# Editing a minibinder against an Enterobacteriaceae oxidoreductase

The binder covered a surface of an Enterobacteriaceae oxidoreductase where helices, strands and loops presented hydrophobic side chains among polar and charged ones. The 70-residue starting design laid one long helix across this surface, with its own strands making further contacts.

Target sequence: MLNGLKPLSRSLRWGMIGGGGTSQIGYSHRCAALRDNVYTLLAGALDVDAERGRAFGEQLGIAPERCYADYQTLFREEAQRPDGIEVVSVTTPNNTHFAITKAALEAGLHVICEKPLCFTAEEARELVDLSKKQNKIVGVTYGYAGYQMIQQARQMIADGLLGEIRIVNMQFAHGFP

Starting binder: DDDDEIDVEAEIFIKDKNGKDYYFEIEFTITEDEIDNVLYIVLFFVLYLIIKNGIPPPTSRDLNITFKRS

Backbone model:
Amino acid sequence: MLNGLKPLSRSLRWGMIGGGGTSQIGYSHRCAALRDNVYTLLAGALDVDAERGRAFGEQLGIAPERCYADYQTLFREEAQRPDGIEVVSVTTPNNTHFAITKAALEAGLHVICEKPLCFTAEEARELVDLSKKQNKIVGVTYGYAGYQMIQQARQMIADGLLGEIRIVNMQFAHGFP
Amino acid sequence: DDDDEIDVEAEIFIKDKNGKDYYFEIEFTITEDEIDNVLYIVLFFVLYLIIKNGIPPPTSRDLNITFKRS
Repeated sequence: MLNGLKPLSRSLRWGMIGGGGTSQIGYSHRCAALRDNVYTLLAGALDVDAERGRAFGEQLGIAPERCYADYQTLFREEAQRPDGIEVVSVTTPNNTHFAITKAALEAGLHVICEKPLCFTAEEARELVDLSKKQNKIVGVTYGYAGYQMIQQARQMIADGLLGEIRIVNMQFAHGFP
Repeated sequence: DDDDEIDVEAEIFIKDKNGKDYYFEIEFTITEDEIDNVLYIVLFFVLYLIIKNGIPPPTSRDLNITFKRS
């Protein structure tokens, strides 16, 4: 249960690009997102092989008509649905993150993208501008800061340690300085 | 059993672009083998809170997360 808020009234409609089969990153996203009914997985483009993606999506309980062959089709079709997704995870190979995140933002979606978000400062500026224009969030587990947060949580738990740990940097709609 | 479950509590402070402050407490239970997923869990919850509460998207500098003793 989330403290400080009224009880959950509905989940967010969530989709995944990549992360099918034996993907550990895909599994980590699903483990995190599906806790306490805060997200519902409704659509996926889960594999470059459309049949493998469909078969895996069905194992996850995604309706067959929402198991898409590629992200371009997913974004186009989901944008036309009154019950379309509103958040998407991007867990594909690194060199695809920029194009898919850009397309998701253009489709009006919030994005959770695996690091790295992109490769160049120009790409980063473009995503920041688009995120602002669309008023949508791009969440990224970013490099060294994310690693230190995990190590602090791990140490706190292992030692039975107590007290506050401040996490100063968490990447949302990240741009260059 | 109790030795295999860990309660995680965190305070989330968000300041939106207009200077308005938001505060949330989240609580979830993990097993020891889920420790590496804590970052993902927090990220998804923070996004959920921002969207559901209509918070104007913060920058990383306007987001503070503090873990508490269980």

All structures and outcomes came from comparing computed predictions, and none was measured. Each trial edited the incumbent, meaning the best binder up to that point.

## Trial 1: F28S and R69L

Predicted affinity after F28S and R69L stood about level with the incumbent's. The new serine hydrogen-bonded to target Arg35, which the phenylalanine had only grazed, while binder position 69 lost its packing against target Leu162 and Gly163. Gain and loss may have cancelled, and neither edit was kept.

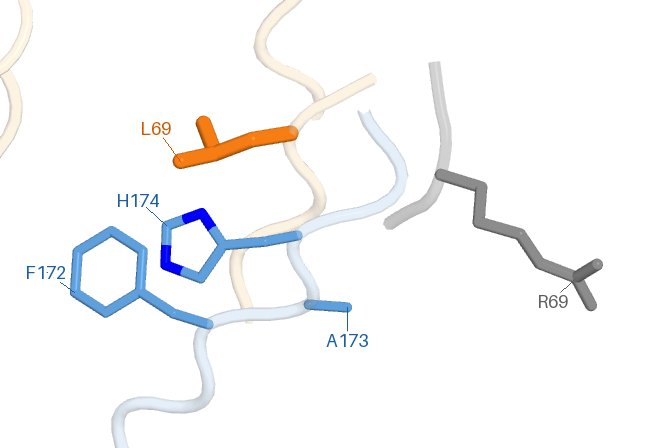
R69L near target Phe172, Ala173 and His174, with the old binder laid onto the new pose (old side chain gray, new orange, target residues blue). Here and below, any dashes link polar atoms that lie close in one sampled model; the text counts only contacts that most of the models share.

## Trial 2: F44L and F45L

The F44L and F45L variant was expected to bind more weakly than the incumbent and was dropped. Binder Phe44 had nestled among target Trp14, His29, Ala32, Ala33, Tyr39 and Ile112, while its helix neighbour Phe45 lay against target Leu2 and Val38. No reliable pose emerged, so the loss could not be traced to particular contacts.

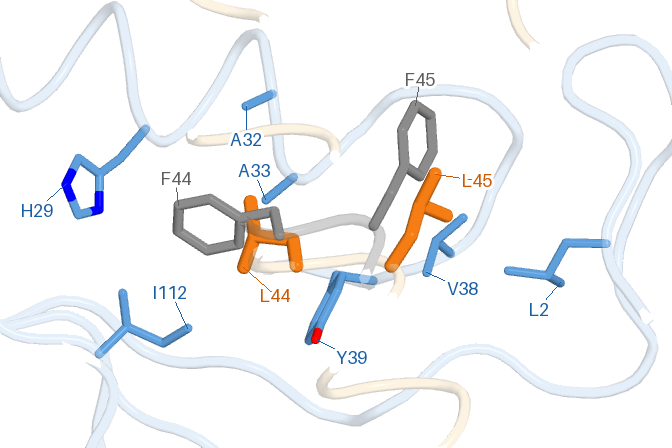
F44L and F45L with target Leu2, His29, Val38 and Tyr39.

## Trial 3: F44Q and F45W

For F44Q and F45W, modelled binding was lower, and the incumbent stayed. In a shifted pose, the glutamine hydrogen-bonded to the backbone of target His29 but missed target Trp14 and Ile112. The tryptophan traded target Leu2 for Leu8 and a hydrogen bond to Asp36. New polar bonds apparently did not repay the lost hydrophobic packing.

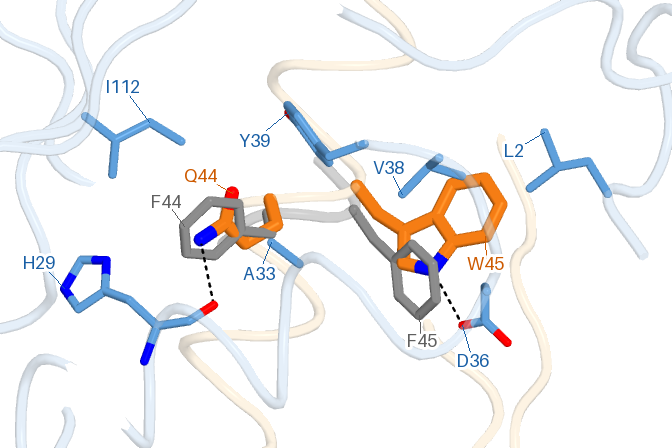
F44Q and F45W with target Leu2, His29, Asp36 and Ile112.

## Trial 4: L39V and F45I

The L39V and F45I variant's computed affinity was roughly maintained, and it was not adopted. Binder Leu39 had rested on target Gly146 and Ile150, whereas valine only brushed target Tyr142. The isoleucine held target Leu2 but lost Val38. Extra packing by binder Leu43 and Leu47 may have compensated.

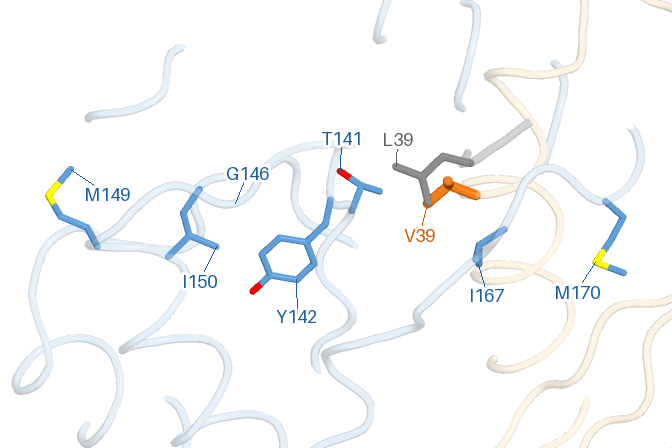
L39V with target Tyr142, Gly146 and Ile150.

## Trial 5: E25Q and L63K

With E25Q and L63K in place, predicted binding stayed about level, so neither was kept. The pose moved, and both strand positions disengaged: binder residue 25 from the backbone of target Asn3, and residue 63 from target Phe172. Those contacts therefore seemed dispensable.

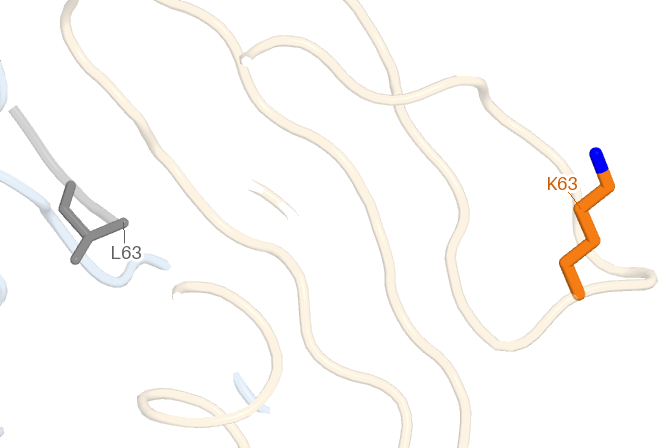
L63K, with the old binder laid onto the new pose and no target residue near enough to draw.

## Trial 6: L39E and F44I

Predicted affinity after L39E and F44I stood far below the incumbent's, and both were discarded. The variant could not be placed confidently. Glutamate brought charge to a position that had faced target Gly146 and Ile150, and isoleucine removed a well-enclosed ring. Either could have been costly.

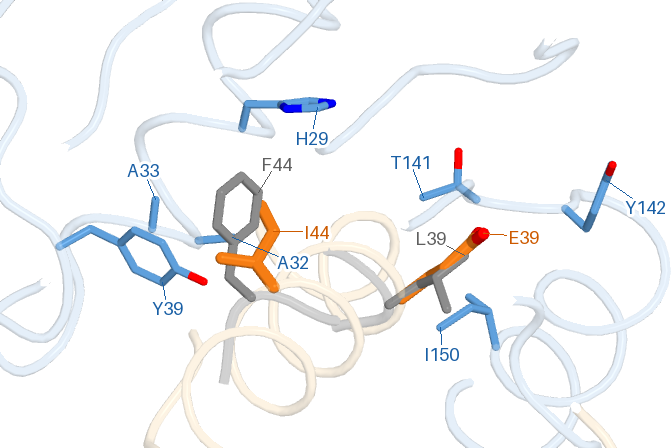
L39E and F44I with target His29, Tyr39, Tyr142 and Ile150.

## Trial 7: V42I

The V42I variant was expected to bind more strongly and became the incumbent. Binder Val42, in the helix, had touched target Met170, yet isoleucine found no lasting partner, so its own contacts did not explain the gain. The benefit may have come from a shifted pose, in which binder Ile6 met target Leu162, binder Ile35 met target Ala153, and binder Arg61 paired backbones with target Phe172.

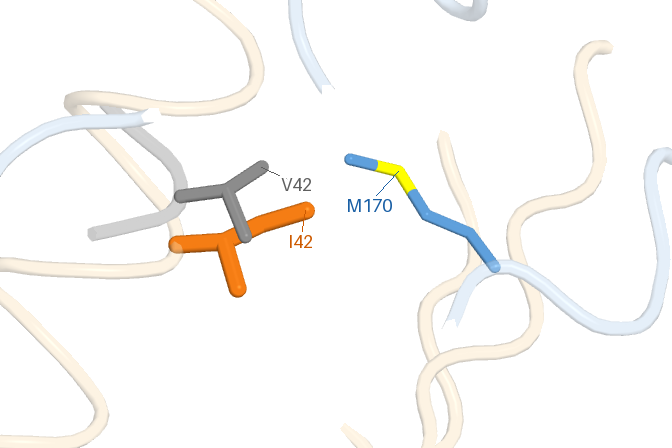
V42I with target Met170.

## Trial 8: K52I and P57E

For K52I and P57E, computed binding was higher, and both were carried forward. Binder Lys52 had hydrogen-bonded to the backbone of target Arg10, at the price of bringing two positive charges together. Isoleucine instead packed against that arginine and retained target Leu12. Binder loop residue 57 moved from target Ile137 to Lys132. Relief of repulsion plausibly helped, although neither edit was tested alone.

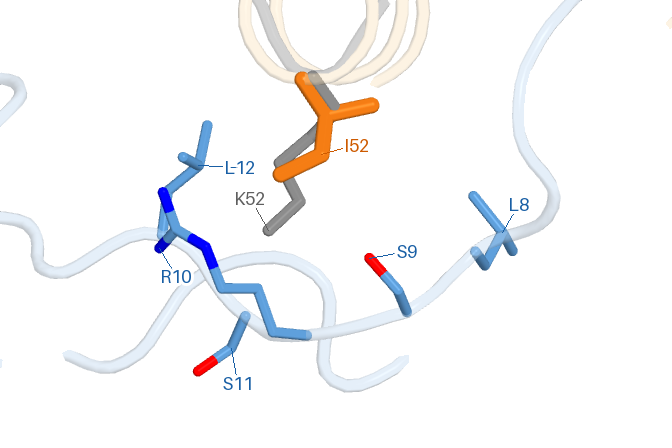
K52I with target Leu8, Arg10 and Leu12.

## Trial 9: L47V and I52Y

The L47V and I52Y variant's predicted affinity was essentially maintained, leaving the incumbent in place. The shorter valine kept target Ile112 but lost Gly139. The tyrosine exchanged packing on target Arg10 and Leu12 for a hydrogen bond to target Ser9, suggesting that binder position 52 accepted different uncharged residues.

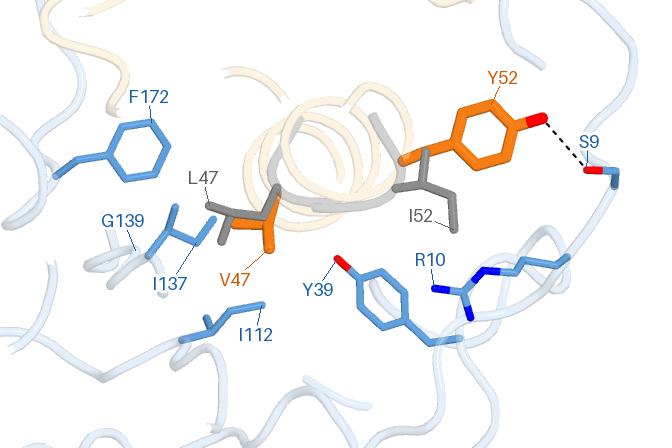
L47V and I52Y with target Ser9, Arg10, Ile112 and Gly139.

## Trial 10: I26A and D62E

With I26A and D62E in place, modelled binding rose, giving a new incumbent. Neither strand position had held a steady contact, and the new alanine and glutamate only grazed target Leu2 and Asn169, respectively. The effect was probably indirect: target Leu2 gained a backbone hydrogen bond with binder Glu27 and packing from binder Phe28 and Ile41.

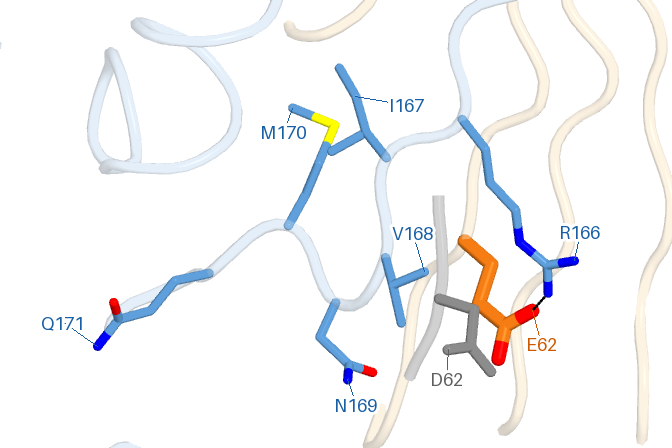
D62E with target Val168, Asn169 and Met170.

## Trial 11: Y48W

Predicted affinity after Y48W stood far below the incumbent's, and the edit was rejected. Binder Tyr48 had reached from the helix to target Leu8, Arg10, Leu12, Val38 and Tyr39, hydrogen-bonding to the Arg10 backbone. Tryptophan gave no dependable pose. Its larger ring lacks the hydroxyl and may have fitted poorly.

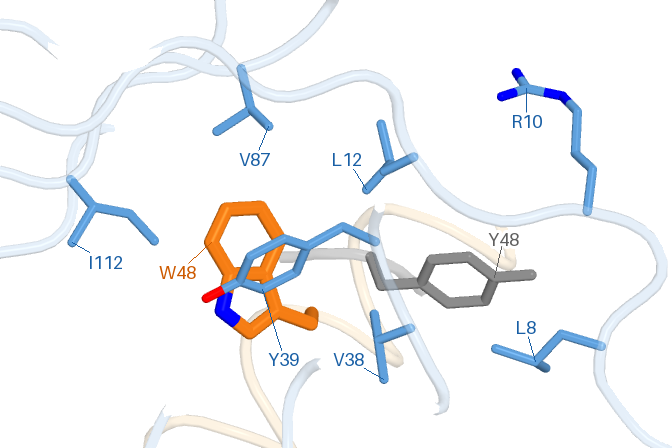
Y48W with target Leu8, Arg10, Leu12, Val38 and Tyr39.

## Trial 12: E27K

The E27K variant was expected to bind about on par with the incumbent and was not kept. Both residues made the same backbone hydrogen bonds with target Met1 and Leu2. Such bonds do not involve the side chain, which probably explained the tolerance of a reversed charge.

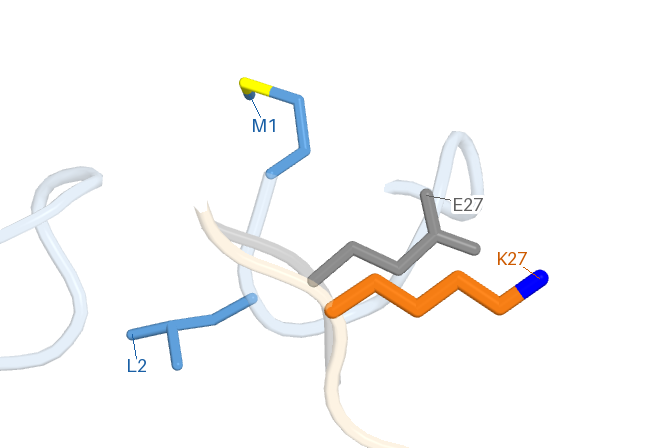
E27K with target Met1 and Leu2.

## Trial 13: F45I and I51V

For F45I and I51V, predicted binding was lower, and both were dropped. Binder position 45 lost target Asn3 and Val38, keeping only Leu2, while the valine still met target Leu12 and His110. F45I had been tolerated in trial 4, so the cost may have reflected I51V, the combination or the changed incumbent.

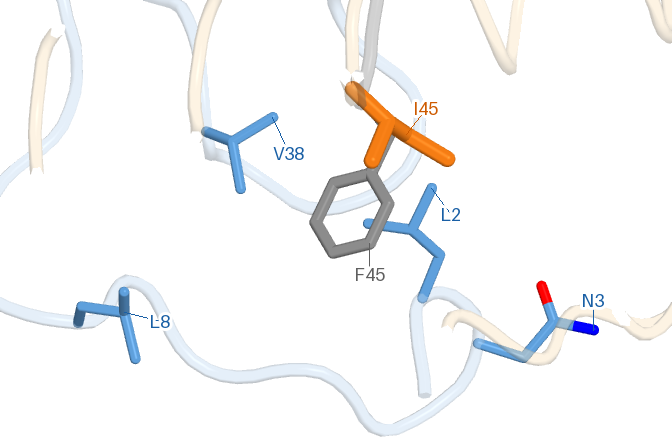
F45I with target Leu2, Asn3, Leu8 and Val38.

## Trial 14: E62K

The E62K variant's computed affinity was largely maintained, and the incumbent remained. Glutamate had skimmed target Asn169, whereas lysine leaned on target Val168. The sign of the charge at this strand position seemed to matter little.

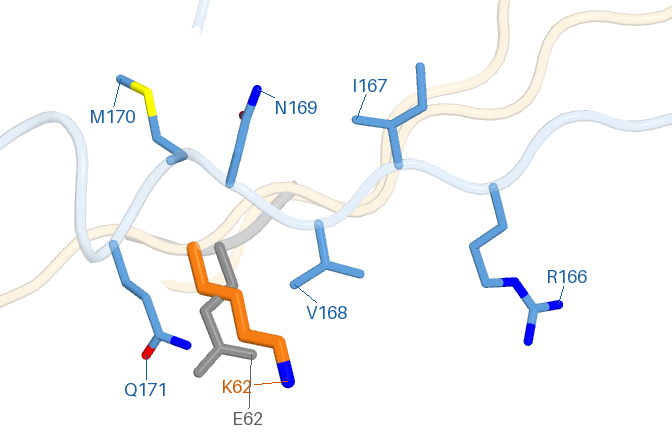
E62K with target Arg166, Val168 and Asn169.

## Trial 15: F28L and L39A

With F28L and L39A in place, modelled binding fell, and neither was retained. The new leucine still met target Leu2, but binder Glu27 and Ile41 lost their hold on that residue. The alanine kept target Gly146 and Ile150 but no longer reached Tyr142. Smaller side chains may have loosened either patch.

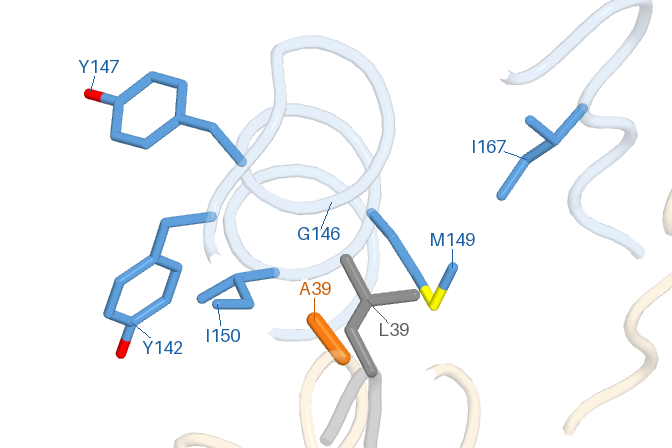
L39A with target Tyr142, Gly146 and Ile150.

## Trial 16: F44R and I50T

Predicted affinity after F44R and I50T stood far below the incumbent's, and the pair was discarded. As the pose shifted, the arginine hydrogen-bonded to target His29 but lost packing on target Ala32, Tyr39 and Ile112. The threonine still touched target Ile137. Charge in a largely hydrophobic pocket was the likelier cause, though threonine's polarity could have contributed.

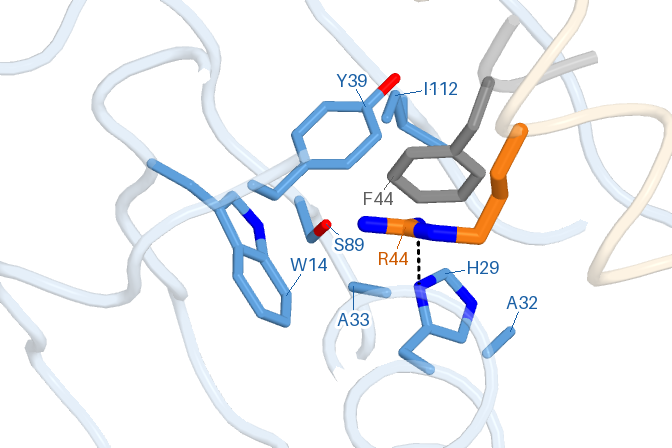
F44R with target Trp14, His29, Ala33, Tyr39 and Ile112.

## Trial 17: Y48V

The Y48V variant was expected to bind far more weakly than the incumbent and was rejected. No trustworthy pose resulted. Valine presumably could neither span target Leu8, Leu12 and Val38 as tyrosine had nor replace its hydrogen bond to the backbone of target Arg10.

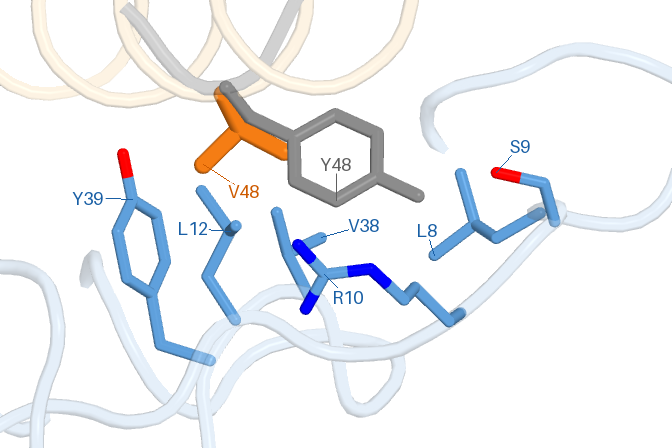
Y48V, laid onto the earlier design's pose, with target Leu8, Arg10, Leu12 and Val38.

## What the target wants from a binder

The best design came from trial 10 and carried I26A, V42I, K52I, P57E and D62E. Its interface was confidently modelled, and its predicted binding was far better than the starting design's.

Final binder: DDDDEIDVEAEIFIKDKNGKDYYFEAEFTITEDEIDNVLYIILFFVLYLIIINGIPEPTSRELNITFKRS

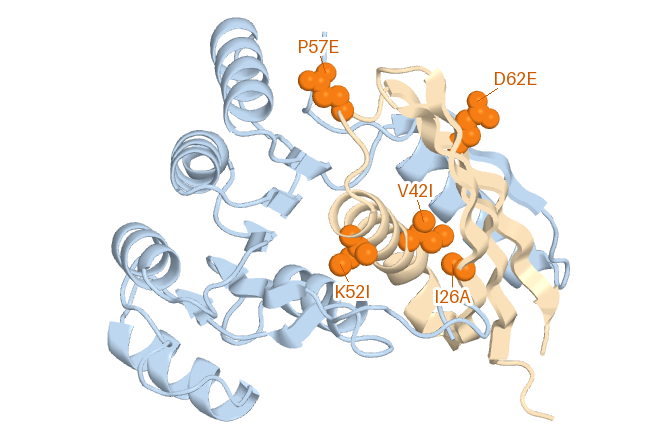
The whole final complex, with the target pale blue, the binder pale orange and side chains that differ from the start as orange spheres.

The predictions favored a hydrophobic helix face built around binder Phe44 and Tyr48. The case for tyrosine was clearest, because a larger and a smaller replacement each fared far worse alone. Every replacement of Phe44 also lost ground, though always alongside another edit.

Around these anchors, the favored design had hydrophobic side chains at binder positions 39, 45, 47, 50 and 51, isoleucine at 42, and an uncharged residue at 52 beside target Arg10. It also paired a strand backbone with target Met1 and Leu2. Binder Asp36 formed a salt bridge with target Arg154, and binder Tyr40 hydrogen-bonded to target Glu114, but neither was tested.

The predictions tolerated either charge at binder positions 27 and 62. They disfavored replacing either aromatic anchor, as well as variants with charge at 39 or 44, while shrinking the surrounding hydrophobic side chains was at best neutral.